The target was heme oxygenase from an unclassified Solibacillus.

Target sequence: MYTVTNRILVKKGMGHKMAPAFTSGKALLNWGGFHKVEVNVCTQDEAHDEMNVMMYWDTLEQFEAWRASDDFKAAHSRGSEGSGGHGESPVISNRVVISEIVAVLA

Starting nanobody, numbered sequentially along its chain: QVQLQESGGGLVQAGGSLRLSCKASGITLEGYMVTWYRQAPGKERELVALIFGKTLRETVDSVKGRFTISRDNVQNTVYLEMNNLKPEDTAVYYCNAENLLVNVDYWGQGTQVTVSS

This is the structural model for those sequences.
Amino acid sequence: MYTVTNRILVKKGMGHKMAPAFTSGKALLNWGGFHKVEVNVCTQDEAHDEMNVMMYWDTLEQFEAWRASDDFKAAHSRGSEGSGGHGESPVISNRVVISEIVAVLA
Amino acid sequence: QVQLQESGGGLVQAGGSLRLSCKASGITLEGYMVTWYRQAPGKERELVALIFGKTLRETVDSVKGRFTISRDNVQNTVYLEMNNLKPEDTAVYYCNAENLLVNVDYWGQGTQVTVSS
């Protein structure tokens, strides 16, 4: 089991405003190996909010199959500086982290 | 093939109205943060408005009350309704669609808006 987490730094106050959008669609529920997406919001820093958009996948291969279903010919990656360089975007920076779940207490 | 196609630009007199469209193929815009940007000659590209999810709609202060962003999920299209246009609104308007699940975005080609005084 793997998590694919986009850790998104956003302008203060935007975390709770943006978070619901990640769970409004159902198309992802139809992909083999997808379990859930959940979004948590950290508001501890007074200068910004952080959203952690966490997807849960059985295998990385199944995640990559889903990701490859979108056509990326014109796609751009957001960097910590490049995409936020306009100064007006609510997204300041982000980092995608892929992790294996190796232990669970439930 | 993902494509964003802007349309609805043109020449209009000050005080007039236009509605821009950003129609997508190859992706479903509902899951994307869609942002309208504009770029006037010799200036940096600037954010104008964004739409994300069911409730998030933001416009910059310079167009607040004049511009409205909306989405039609059946048509897979995001609109920018521009009212009371001013010469300073003259620019090429671009739409950007960003998938914040995996940090991927797409840009349209742009549509020219020219507001004569």

All structures and binding outcomes described here were computed predictions, and none was measured in an experiment.

The first candidate changed the binder's CDR3 with Val102→Thr, and predicted binding was reduced. Valine had rested against the target's Phe63 and Trp66. Threonine kept Trp66 and hydrogen-bonded to Asp70 but lost Phe63; the binder shifted, and its Glu98 lost a salt bridge to target Arg78. This aromatic patch appeared to prefer a nonpolar partner.

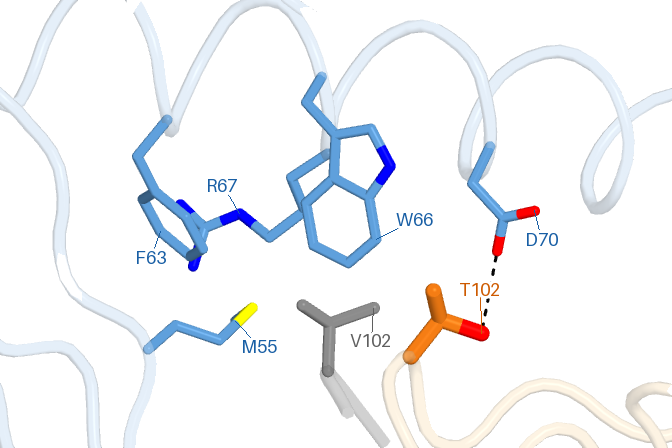
Val102→Thr near target Phe63, Trp66 and Asp70, with the old side chain gray, the new one orange and target residues blue. Only one of the repeated predictions is pictured each time, with dashes for its possible hydrogen bonds; some don't hold up in repeat predictions, and the text doesn't count them.

Pairing Met33→Trp in CDR1 with Gly53→Tyr in CDR2 made predicted binding far weaker. Methionine had grazed target Met18, Pro90 and Val91, and glycine had grazed Ala21. With both enlarged, the binder could not be placed reliably. Crowding was plausible, but neither change could be blamed alone.

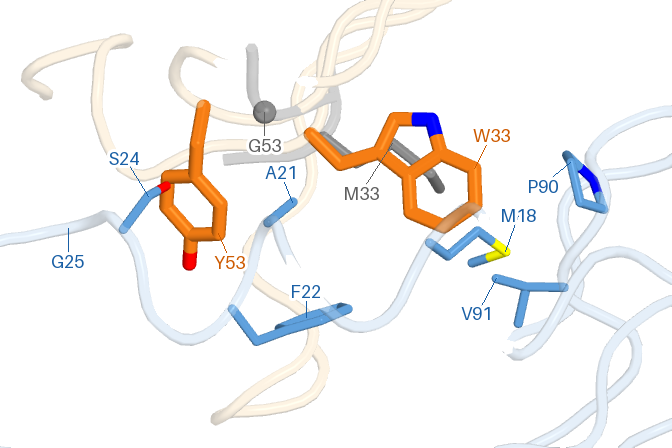
Met33→Trp and Gly53→Tyr with target Met18, Ala21, Pro90 and Val91.

Gly26→Phe in CDR1 was computed to be favorable, and this candidate became the running best. Glycine had made no lasting contact, and the new ring only brushed target Asp71. Elsewhere, binder Val102 reached target Arg67 and binder Asn103 hydrogen-bonded to target Asn6, while binder Leu101 left target Phe22. The benefit may therefore have been indirect, through a resettling of CDR3.

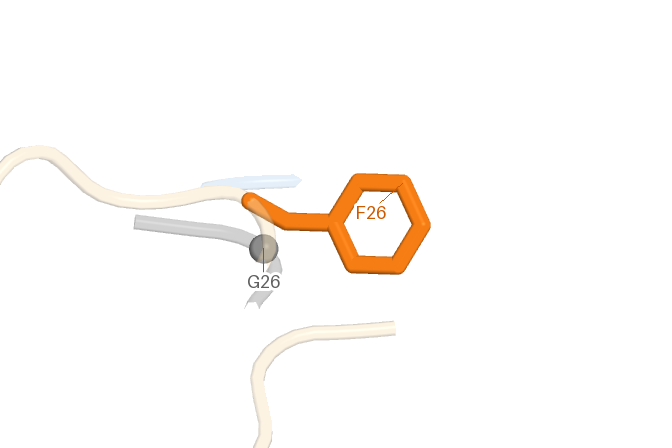
Gly26→Phe, with no target residue near enough to be shown.

The next candidate combined Phe26→Met with Val104→Thr in CDR3 and was expected to hurt binding. Methionine skimmed target Asp70, while threonine gave up valine's contacts with target Phe72 and Ala75 and only grazed Asp71. The binder moved, losing its salt bridge and backbone hydrogen bond to target Arg78. Lost nonpolar packing was a likely cause, although the changes were not tested separately.

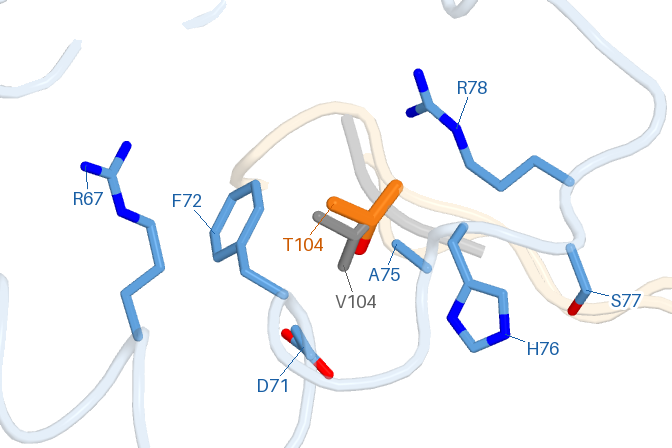
Val104→Thr with target Asp71, Phe72, Ala75 and Arg78.

With Tyr106→Val in CDR3, predicted binding was essentially unchanged, and the running best kept its tyrosine. That residue lay against target Ala74 and Ala75 and hydrogen-bonded to the backbone of Asp71, whereas valine found no steady partner. New contacts, from binder Asn99 to target Phe72 and from binder Leu101 to target Phe22, may have compensated.

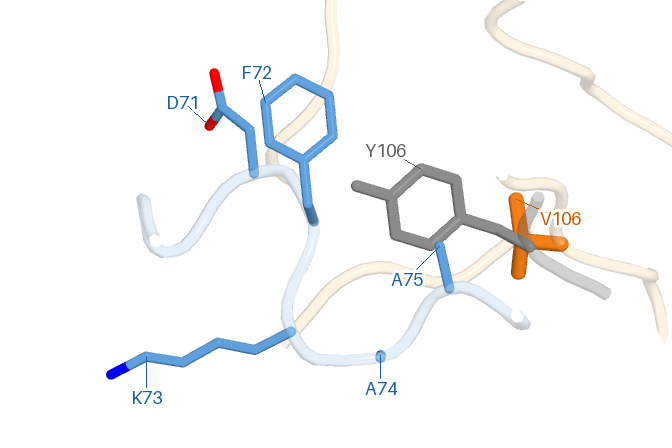
Tyr106→Val beside target Asp71, Ala74 and Ala75.

Asn99→Gln, also in CDR3, was computed to be about neutral and was not kept. Asparagine had lightly touched target Trp66 and Phe72, and the longer amide lightly touched only Phe72. Neither seemed to contribute much.

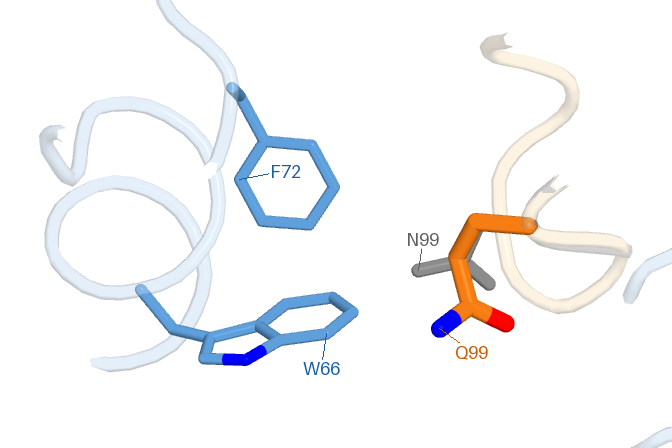
Asn99→Gln near target Trp66 and Phe72.

Predicted binding was greatly reduced by Phe52→Ser in CDR2. The phenyl ring had covered Met18, Ala21 and Phe22 on a target helix, and with serine no dependable complex emerged. A small polar side chain presumably could not fill this hydrophobic site.

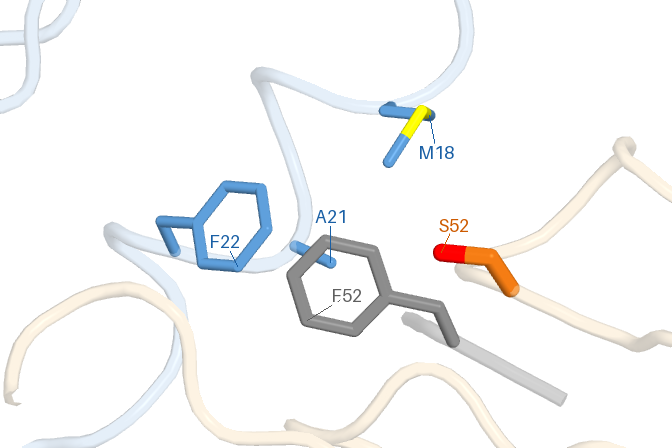
Phe52→Ser with target Met18, Ala21 and Phe22.

Together, the CDR3 changes Glu98→Phe and Leu101→Glu were computed to be strongly unfavorable. Glutamate had formed the salt bridge to target Arg78, and leucine had nestled against target Met55 and Trp66. The altered binder's placement was uncertain. Either removing the ion pair or putting a charge among nonpolar residues could have been responsible.

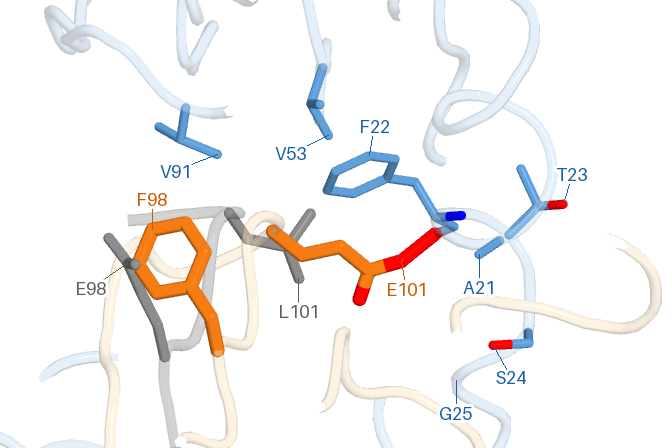
Glu98→Phe and Leu101→Glu with target Ala21, Phe22, Val53 and Val91.

Leu100→Phe in CDR3 left predicted binding much weaker. The position kept its backbone hydrogen bond to target Asn6 and its contact with Phe22, and it added Ile8 and Val91. However, the binder shifted: its Val102 left target Phe63, its Val60 left target Glu88, and its Asn103 lost the hydrogen bond to target Asn6. The larger ring apparently gained local contact at the expense of the overall fit.

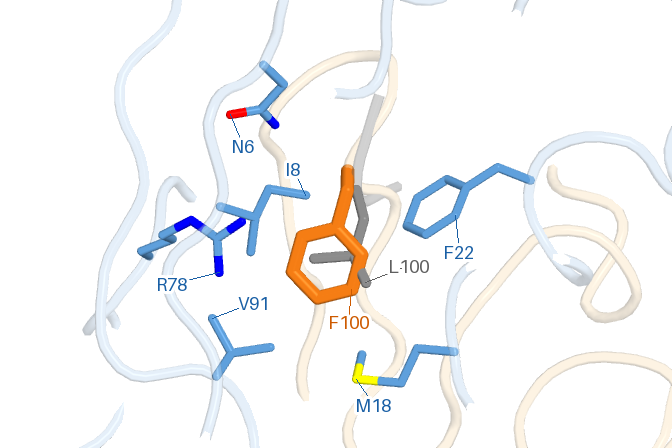
Leu100→Phe among target Asn6, Ile8, Phe22 and Val91.

Phe52→Val was expected to hurt binding severely. The ring's contacts with target Met18, Ala21 and Phe22 gave way to a complex that could not be modelled with confidence. Since valine fared as serine had, hydrophobicity alone seemed insufficient, and the ring's reach or flat face probably mattered.

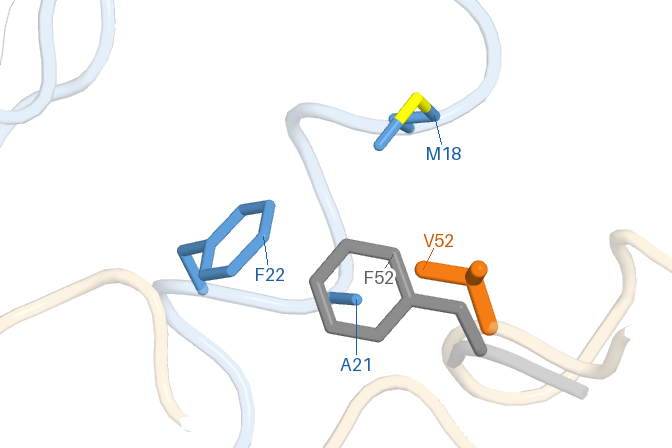
Phe52→Val beside target Met18, Ala21 and Phe22.

The CDR3 change Asn103→Ile reduced predicted binding. Asparagine had hydrogen-bonded to Asn6 and Asn94 on the target's strands. Isoleucine lay against both, reached target Val96 and preserved the backbone bond to Arg78, but its side chain could form no hydrogen bonds. The added packing evidently did not replace the polar pairing.

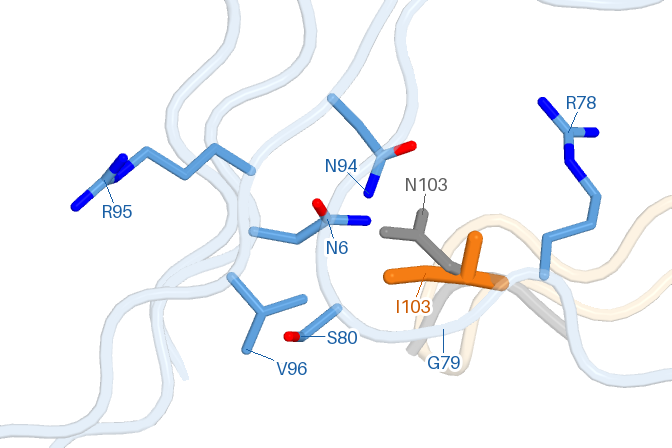
Asn103→Ile with target Asn6, Arg78, Asn94 and Val96.

For Gly53→Glu in CDR2, predicted binding was far weaker. Where glycine had only skimmed target Ala21, glutamate pressed against it and hydrogen-bonded to Ser24, and binder Thr55 gained a bond to the backbone of target Lys17. These gains did not explain the result. The loop may have needed a backbone conformation most accessible to glycine.

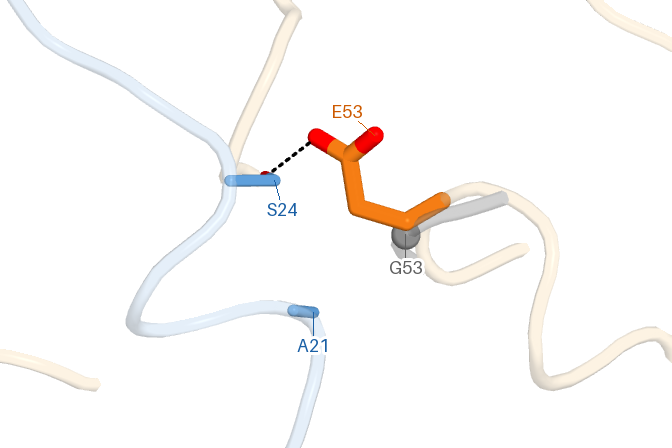
Gly53→Glu near target Ala21 and Ser24.

A candidate carrying Leu50→Ile and Gly53→Asn, both in CDR2, was computed to be highly unfavorable. Isoleucine retained leucine's contact with target Pro90. The new asparagine hydrogen-bonded to target Ser24 and the backbone of Ala21, while binder Asn103 lost its bond to target Asn6. Neither change was isolated, but the result again fitted a need for glycine at binder position 53.

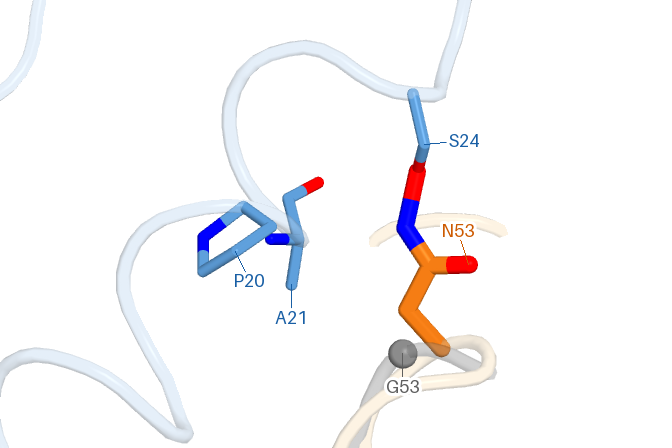
Gly53→Asn with target Pro20, Ala21 and Ser24.

Asp105→Glu in CDR3 improved predicted binding and joined Phe26 in the running best. Both residues formed a backbone hydrogen bond with target His76, but glutamate also lay along Arg78 and hydrogen-bonded to His86 and the backbone of Gly79. Its extra methylene probably provided the reach into this target loop. That seemed to outweigh lost framework contacts with target Glu88 and Ser89, and the approach of binder Glu46 to the like-charged Glu88.

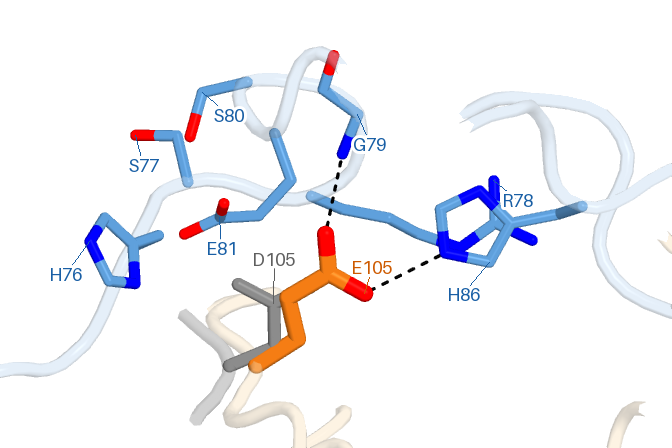
Asp105→Glu with target His76, Arg78, Gly79 and His86.

When Phe52→Val was repeated on this running best, predicted binding was again sharply reduced. Without the ring against target Met18, Ala21 and Phe22, the binder had no reliable placement. The gain in CDR3 did not appear to make this CDR2 contact dispensable.

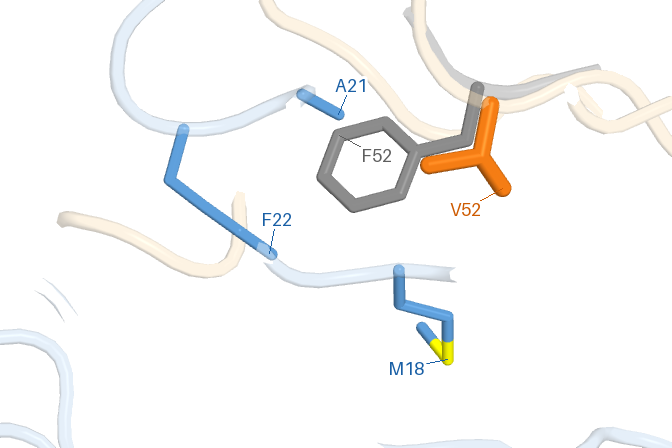
Phe52→Val near target Met18, Ala21 and Phe22.

Leu56→Phe in CDR2 and Tyr106→Trp in CDR3 together gave stronger predicted binding, and both were carried forward. Phenylalanine kept leucine's contacts with target Met14, Lys17 and Met18 and extended to Pro90. Tryptophan stayed against target Ala74 and Ala75 but lacked tyrosine's hydrogen bond to the Asp71 backbone. Broader nonpolar coverage may have helped, though neither change could be credited alone.

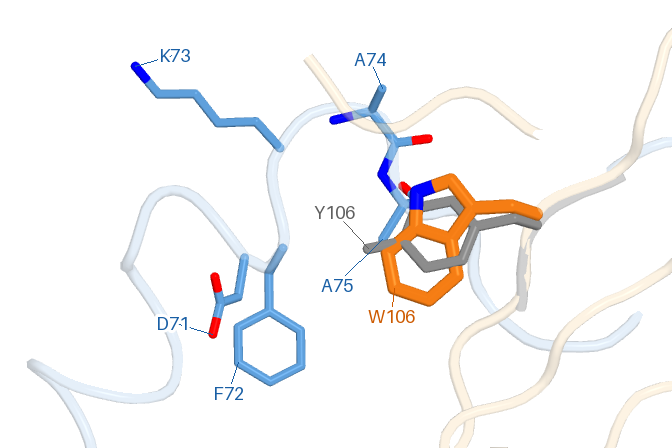
Tyr106→Trp beside target Asp71, Ala74 and Ala75.

Glu58→Leu in CDR2 left predicted binding about the same and was not adopted. Glutamate had formed a salt bridge with target Lys17 in the starting design, but by now it merely brushed Met14, as did leucine. Binder Val104 lost its contact with target His76 at little apparent cost.

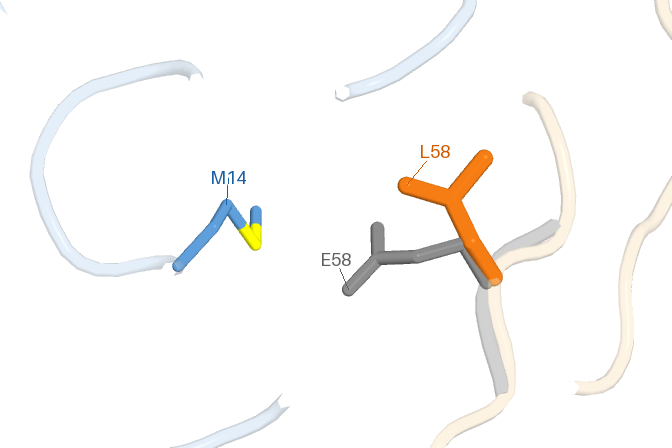
Glu58→Leu near target Met14.

The best design overall carried Gly26→Phe, Leu56→Phe, Asp105→Glu and Tyr106→Trp. Its interface was modelled with confidence, and its predicted binding was far stronger than that of the starting nanobody.

Final sequence: QVQLQESGGGLVQAGGSLRLSCKASFITLEGYMVTWYRQAPGKERELVALIFGKTFRETVDSVKGRFTISRDNVQNTVYLEMNNLKPEDTAVYYCNAENLLVNVEWWGQGTQVTVSS

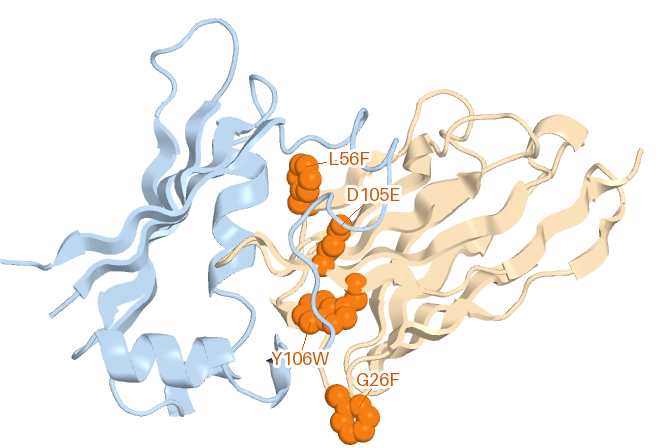
The whole final complex, with the target pale blue, the binder pale orange and the side chains that differ from the start as orange spheres.

The predictions favored a binder that covered the target's nonpolar helical surfaces with both CDR2 and CDR3. In CDR2, this meant an aromatic Phe52 against target Met18, Ala21 and Phe22, with glycine beside it at position 53. In CDR3, it meant leucine at position 100 and aliphatic side chains at 101, 102 and 104 against target Met55, Phe63, Trp66 and Phe72, although 101 and 104 were changed only alongside other positions. Binder Phe26 was also favored, as were Phe56 and Trp106 as a pair.

The favored polar contacts ran from binder Asn103 to target Asn6 and Asn94, and from binder Glu105 to target Gly79 and His86, with binder Glu98 retaining its salt bridge to target Arg78. Binder positions 58, 99 and 106 tolerated the substitutions tried. The predictions argued against shrinking the binder's Phe52, replacing its Gly53, enlarging its Leu100, making its Asn103 nonpolar or putting polar groups against the target's aromatic patch, even where such changes added local contacts.